A surface that mixes charged and oily side chains sets a binder two chemical tasks: it must cover the nonpolar parts while leaving polar groups with partners or with water. The target here, an acyl carrier protein from Streptomycetaceae, offered such a surface, largely helical, and the binder was a nanobody. All structures and effects were computed, by predicting each complex and comparing interfaces, and none was measured.

Target sequence: MTEQQLTAYLVEFIADILDLPPGEVGTDVPLEYLGVDSATALVLVTCLSEYLRREVRPVEVFDHPSVQELAEHLAGPVSEGAGAA

Starting nanobody: DVQLVESGGGLVQAGGSLRVSCAASGRTIRLAIRGWFRQAPGKEREFVAAIDWIVGSTYYADSVKGRFTISRDSAKNTVYLQMNSLKPEDTAVYYCAASASGNDDELSEEDFYDYWGQGTQVTVSS

In silico complex, binder last:
């Protein structure tokens, strides 16, 4: 998964859950600012685990609390992300 | 919660065209990859085409490349398969399928897909 694919997924998730136009989902602001509360963050963790077909833990979302930061984290180190596409 | 409903199947002459549709109920986030499989009498079900709903990338089995086109209508939550230059060998039940996963390495495998429609019959006569 590339950072771009993960960014697109996260924007779609937030837009869908919060009934927002995707263009209103800022990628560089805290998820809390967008209206993502703790319960929604746990739903996101479940959806990400299904999307990536690997375990994503709640701490990964809490430690990377924007779309941009979370997408970068989930794509992994820059050298690892290049080969999976 | 998630339902996939195919429509548009029928009888068509060889060389003709037909479009099948698959309307989905459920959230887009849970239907990240959507595709079509088909099963002819006496044969295994085989992959036909898929689309990544979020990114828009498309994938085709070799047997249909250049003749079939998969597309999406986000407003209707519907995936289409436009089938041109139809051959008798294309006669099959066509199944809509969807997966919550975005992993495109396995999208040609039946086990990749979490949700399946009931199928729609396509018959191509000589």
């Amino acid at each position: 998964m590339t950072e771009q694919q993960l960014t697109a997924y996260l924007v779609e998730f937030i837009a869908d859950i919060l009934d927002l136009p995707p263009g209103e989902v800022g990628t560089d602001v805290p998820l809390e600012y967008l209206g993502v509360d703790s319960a929604t963050a746990l739903v996101l963790v479940t959806c990400l685990s299904e999307y990536l077909r690997r375990e994503v833990r709640p701490v990964e979302v809490f430690d990377h609390p924007s779309v941009q930061e979370l997408a970068e984290h989930l794509a992994g180190p820059v050298s690892e992300g290049a080969g999976a596409a | 919660d998630v339902q996939l409903v195919e429509s548009g199947g029928g009888l068509v002459q060889a060389g003709g065209s037909l479009r099948v549709s698959c309307a989905a109920s459920g959230r887009t986030i849970r239907l990240a990859i959507r595709g079509w499989f088909r099963q002819a009498p006496g044969k295994e079900r085989e992959f036909v085409a898929a689309i990544d709903w979020i990114v828009g990338s498309t994938y085709y089995a070799d047997s249909v490349k250049g003749r079939f086109t998969i597309s999406r209508d986000s407003a209707k939550n519907t995936v289409y398969l436009q089938m041109n230059s139809l051959k008798p060998e294309d006669t099959a039940v066509y199944y809509c399928a969807a997966s919550a996963s975005g992993n495109d390495d396995e999208l040609s495998e039946e086990d990749f897909y979490d949700y399946w429609g009931q199928g729609t019959q396509v018959t191509v006569s000589s």

Numbering ran sequentially along each chain, without an antibody scheme. Every swap was made in the binder, on the running best, which began as the starting nanobody.

The first mutant combined Ile54 to Leu in CDR2 with Glu106 to Gln in CDR3. Ile54 had rested on the target's Ala8 and Tyr9, and Glu106 had formed a salt bridge with its Arg53. The mutant was predicted to outperform the start, and both swaps were carried forward. Leu54 lay against the target's Ala8 and Glu12, while Gln106 had no lasting partner. Leucine may have fitted the helix better, but this pair could not apportion the credit.

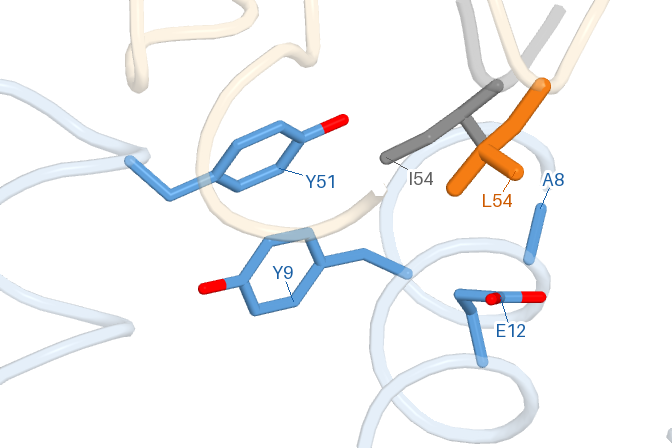
Ile54 to Leu beside the target's Ala8, Tyr9, Glu12 and Tyr51, with the old side chain gray, the new one orange and target residues blue. Throughout, dashed lines are the polar contacts of just the one model drawn; a bond that most other predictions lack is treated as absent in the text.

Asp52 in CDR2, hydrogen-bonded to the target's Gln5, was changed to Thr. With this swap introduced, predicted affinity fell sharply. Thr52 made no stable contact, and a new hydrogen bond from the binder's Asn103 to the backbone of the target's Leu52 did not compensate. Aspartate's carboxylate probably suited the glutamine amide better.

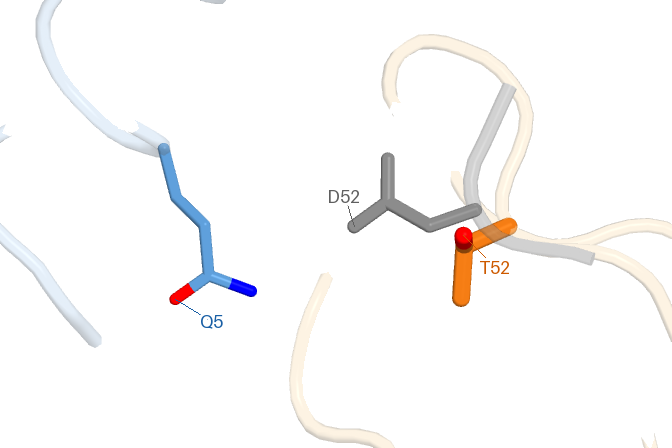
Asp52 to Thr near the target's Gln5.

Leu54, on the target's Ala8 and Glu12, was replaced by Met. Against the running best, the mutant's modelled binding was judged worse. Met54 kept those neighbors and added Tyr9, so wider contact was not enough. Its flexible chain may have fitted less snugly.

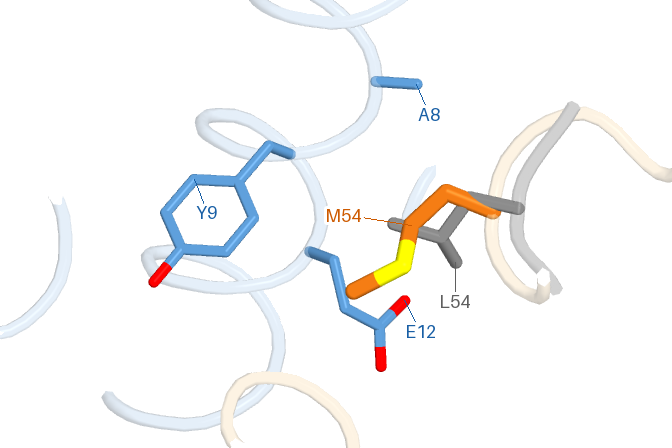
Leu54 to Met beside the target's Ala8, Tyr9 and Glu12.

Phe112 to Gln altered a CDR3 residue that lay against the target's Arg53 and hydrogen-bonded to it through the binder's backbone. With the swap applied, predicted binding was roughly maintained, and Phe stayed. Gln112 kept the backbone bond and traded packing for a side-chain hydrogen bond, apparently an even exchange.

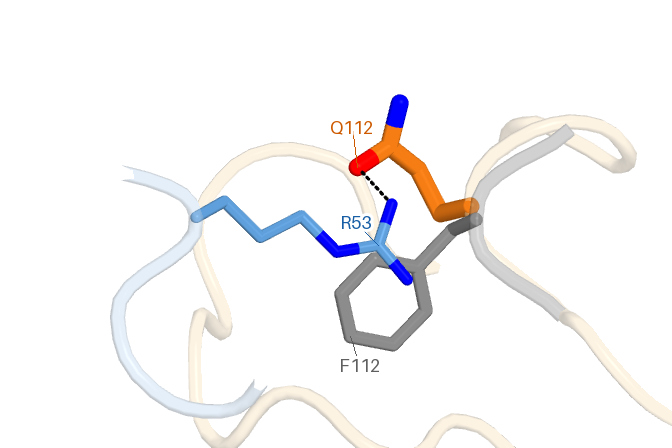
Phe112 to Gln beside the target's Arg53.

Arg27 in CDR1, salt-bridged to the target's Asp16, became His. Judged against the running best, this conferred little change in computed binding, and Arg was retained. His27 hydrogen-bonded to the same aspartate, suggesting that a polar partner sufficed there without a full charge.

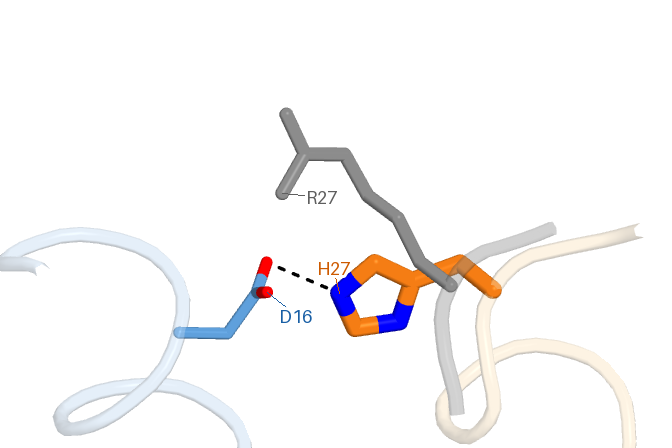
Arg27 to His beside the target's Asp16.

Asn103 to Leu changed a CDR3 residue that only grazed the target's Met1 and Tyr51. The mutant was predicted to outperform the running best and took its place. Leu103 settled against the target's Met1, Leu52 and Arg53. It probably buried nonpolar surface, including the arginine's hydrocarbon stem, that the polar amide had left unused.

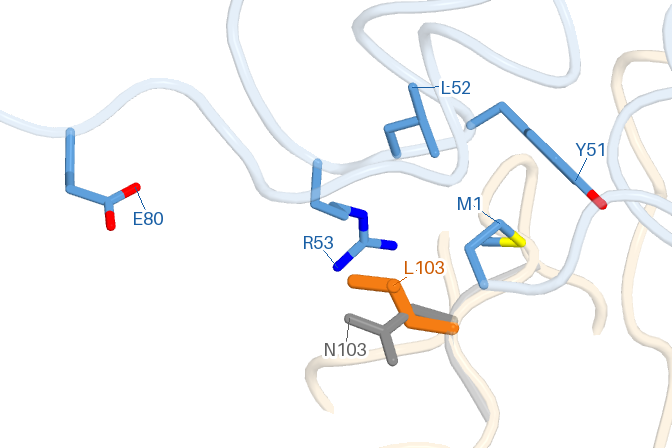
Asn103 to Leu among the target's Met1, Tyr51, Leu52, Arg53 and Glu80.

The neighboring Gly102, whose backbone hydrogen-bonded to the target's Gln5 and to the backbone of its Tyr51, was swapped for Thr. Predicted affinity dropped steeply. The complex could not be modelled with confidence, so no new contacts could be assigned. Glycine may have allowed a close approach or a backbone bend that a branched residue could not.

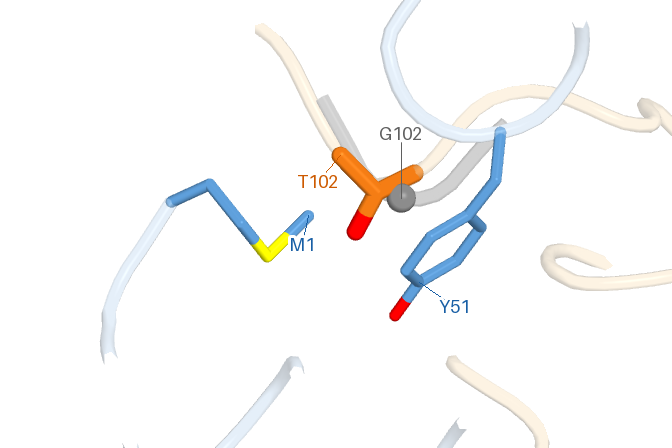
Gly102 to Thr near the target's Met1 and Tyr51.

Arg27 to Lys was paired with Asp52 to Tyr, at the positions bonded to the target's Asp16 and Gln5, respectively. Modelled binding was judged far worse. Lys27 kept the salt bridge, and Tyr52 lay against the target's Gln5 and Tyr51, hydrogen-bonding to the latter. However, the binder's Thr28, Gly102 and Leu103 lost their respective contacts with the target's Glu12, Gln5 and Met1. The bulky ring may have displaced the loops, though neither swap was tested alone.

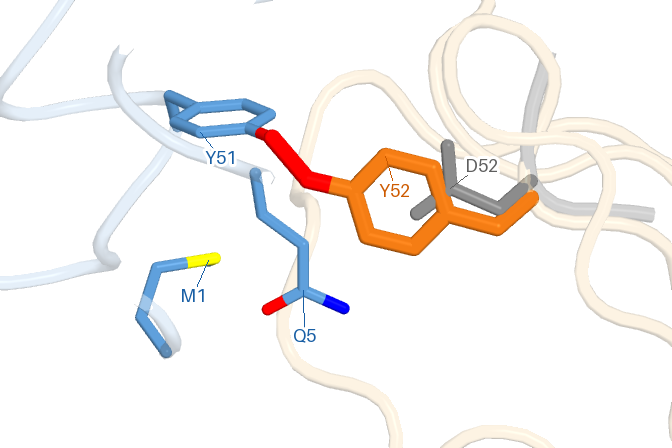
Asp52 to Tyr beside the target's Met1, Gln5 and Tyr51.

Leu31 to Ile in CDR1 accompanied Val55 to Gly in CDR2. Leu31 had no regular partner, whereas Val55 leaned on the target's Gln5. Binding was predicted to be greatly reduced. Neither new residue held a contact, the binder's Asp52 and Gly102 lost their bonds to Gln5, and its Thr28 left the target's Glu12. Valine may have steadied the region around Gln5, but an effect of Ile31 on loop shape could not be excluded.

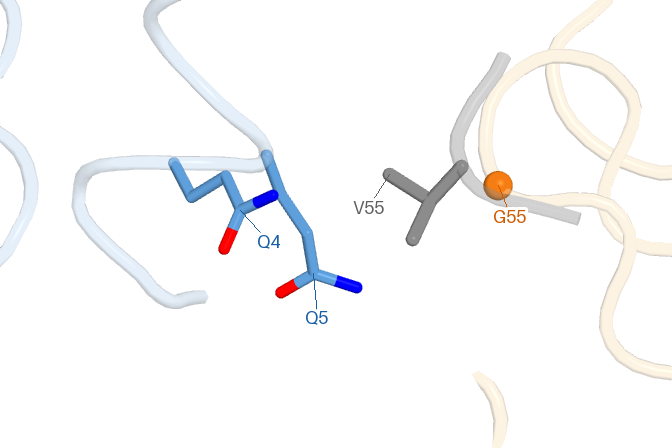
Val55 to Gly near the target's Gln4 and Gln5.

Leu54 to Ile restored the original residue at the position touching the target's Ala8 and Glu12. Judged against the running best, this conferred diminished binding in the prediction. Ile54 shifted back to Ala8 and Tyr9, the binder's Thr28 lost the target's Glu12, and its Asp52 and Val55 lost the target's Gln5. This single swap supported leucine's part in the first gain. Since both isoleucine and methionine fell short, shape seemed to matter beyond hydrophobicity.

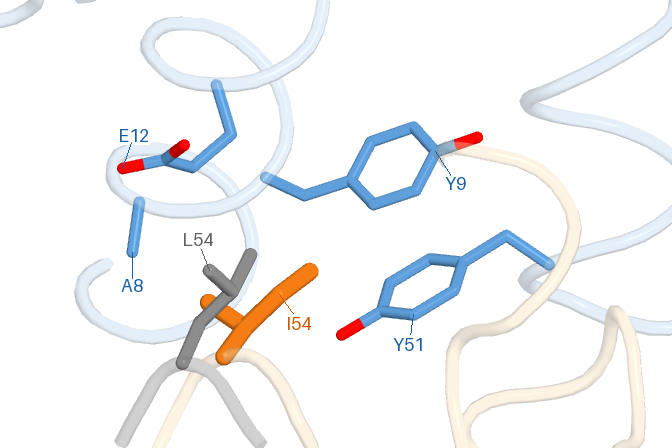
Leu54 to Ile beside the target's Ala8, Tyr9, Glu12 and Tyr51.

Ser101 to Met and Leu103 to Val were made together in CDR3. Ser101 had hydrogen-bonded to the backbone of the target's Tyr51 and touched its Arg53, while Leu103 had covered its Met1, Leu52 and Arg53. The mutant was predicted to underperform the running best by a wide margin. Met101 still touched Arg53 but lacked the hydrogen bond, and Val103 merely brushed the target's Met1 and Gln5. The binder's Ser99 and Phe112 also lost bonds to Arg53, as did its Gly102 to Gln5. Losing the hydroxyl, shortening the leucine, or both may have unseated the loop.

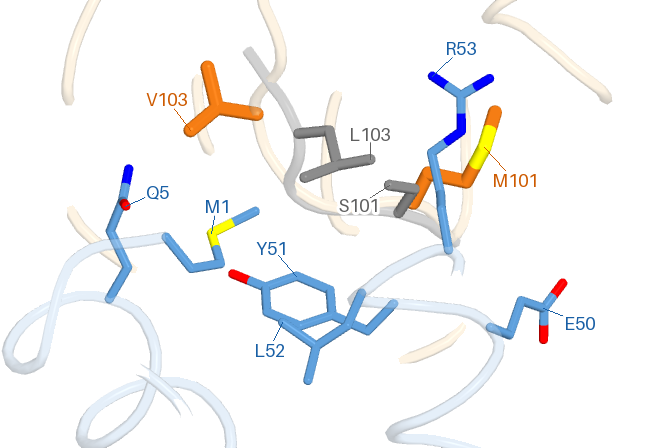
Ser101 to Met and Leu103 to Val among the target's Met1, Gln5, Glu50, Tyr51, Leu52 and Arg53.

Asp111 in CDR3, in only glancing contact with the target's Arg53, became Trp. Predicted affinity held about steady, and the swap was not kept. Trp111 was just as marginal a neighbor, so the position probably lay too far out for size or charge to matter much.

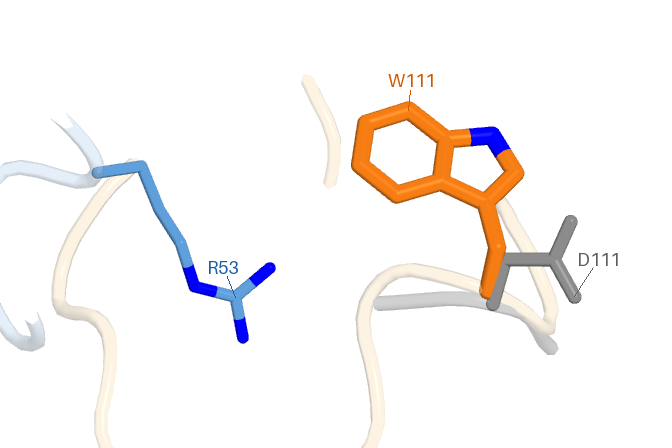
Asp111 to Trp near the target's Arg53.

Leu54 to Gly came with Phe112 to Trp. The leucine had covered the target's Ala8 and Glu12, and the phenylalanine's backbone had bonded to its Arg53. Computed binding was judged much worse. Trp112 kept that bond and lay against the arginine, but Gly54 scarcely reached Ala8, and the binder's Arg27 and Thr28 parted from the target's Asp16 and Glu12. Removing the leucine plausibly loosened CDR1 as well, although the tryptophan may have shared the blame.

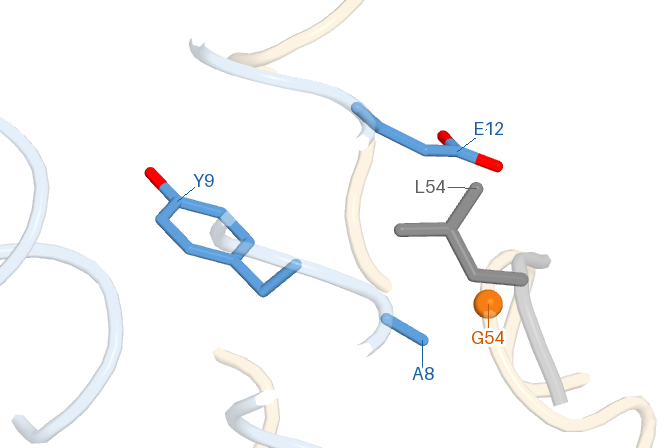
Leu54 to Gly near the target's Ala8, Tyr9 and Glu12.

Phe112 to Tyr added a hydroxyl to the residue whose backbone bonded to the target's Arg53. Predicted binding was reduced. Tyr112 preserved the bond and packed against the arginine, so the contacts did not explain the loss.

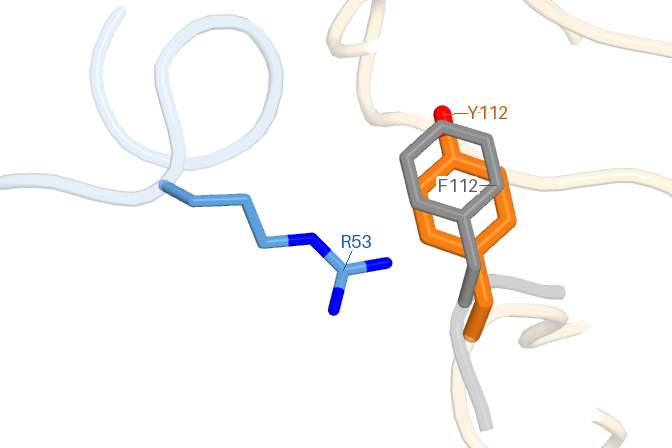
Phe112 to Tyr beside the target's Arg53.

Ser101, which met the backbone of the target's Tyr51 and flanked its Arg53, was changed to Glu. Judged against the running best, this conferred greatly diminished binding in the model. No reliable arrangement of the complex emerged. Despite the nearby arginine, glutamate was probably too long, and it could not donate a hydrogen bond as the serine hydroxyl could.

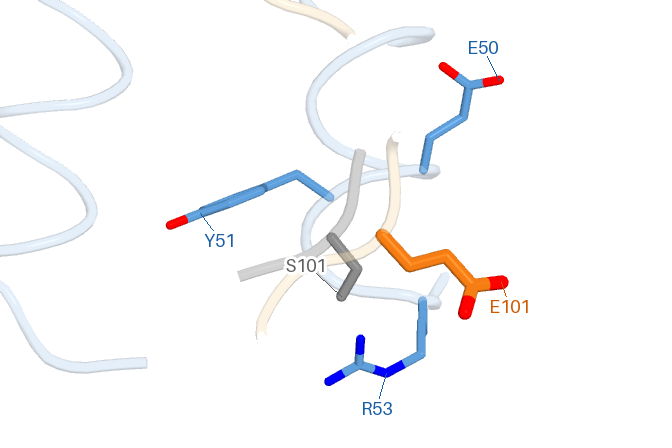
Ser101 to Glu near the target's Glu50, Tyr51 and Arg53.

Thr28 to Ala in CDR1 was combined with Leu103 to Phe. The threonine had rested on the target's Glu12, and the leucine on its Met1, Leu52 and Arg53. The mutant was predicted to fall far below the running best. Ala28 made no persistent contact, and Phe103 kept Met1 and Leu52 but not Arg53. The binder's Asp52 and Ser101 lost their bonds to the target's Gln5 and Tyr51. Lost packing in CDR1 or crowding by the ring could have been responsible.

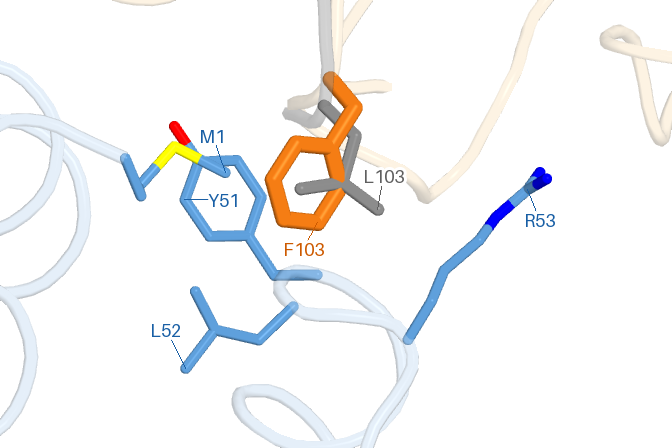
Leu103 to Phe among the target's Met1, Tyr51, Leu52 and Arg53.

Ile29 to Lys in CDR1 was joined by Ser101 to Val. Ile29 had nestled against the target's Tyr9, Glu12 and Phe13, while Ser101 had engaged its Tyr51 backbone and Arg53. Predicted affinity fell heavily. The binder could not be placed with any certainty. A charge on an aromatic patch and a missing hydroxyl were both plausible, unseparated causes.

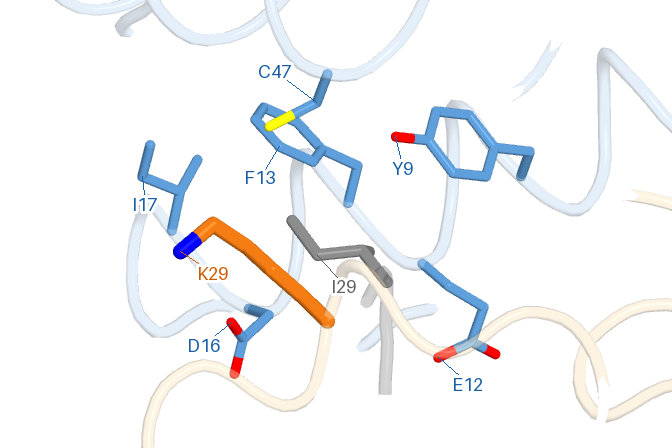
Ile29 to Lys near the target's Tyr9, Glu12, Phe13, Asp16, Ile17 and Cys47.

The best design overall carried Ile54 to Leu, Asn103 to Leu and Glu106 to Gln. It was predicted to bind far better than the start, with moderate confidence in the modelled interface.

Final nanobody: DVQLVESGGGLVQAGGSLRVSCAASGRTIRLAIRGWFRQAPGKEREFVAAIDWLVGSTYYADSVKGRFTISRDSAKNTVYLQMNSLKPEDTAVYYCAASASGLDDQLSEEDFYDYWGQGTQVTVSS

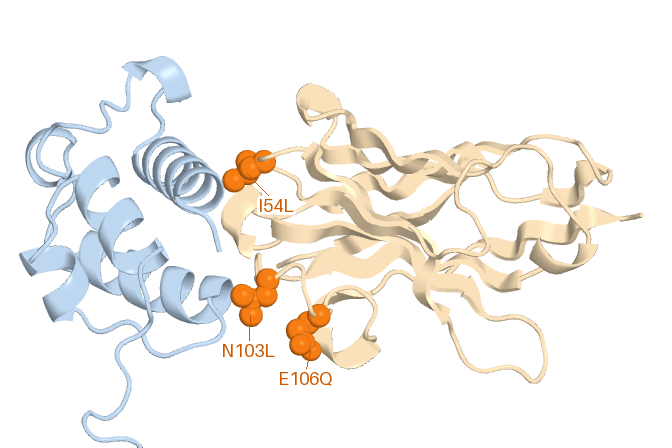
The final complex, with the target pale blue, the binder pale orange and side chains differing from the start as orange spheres.

The predictions favored well-fitted aliphatic side chains on this target: Leu54 against its Ala8 and Glu12, and Leu103 against its Met1, Leu52 and Arg53. The binder's Ile29 covered the target's Tyr9 and Phe13, supported by Thr28 on Glu12, Ala32 on Tyr51 and Val55 on Gln5, though none of these was varied alone. Among polar contacts, the predictions favored Asp52 for the target's Gln5, and a small Ser101 and Gly102 for its Tyr51 backbone.

The target's Asp16 accepted either Arg or His at binder position 27. Its Arg53 was held by the binder's Ser99, Asp114 and the backbone of position 112, where Phe or Gln served better than Tyr. The changes most disfavored by the predictions were enlarging binder positions 101 or 102 and replacing Asp52, along with combinations that stripped side chains from positions 28, 54 or 55.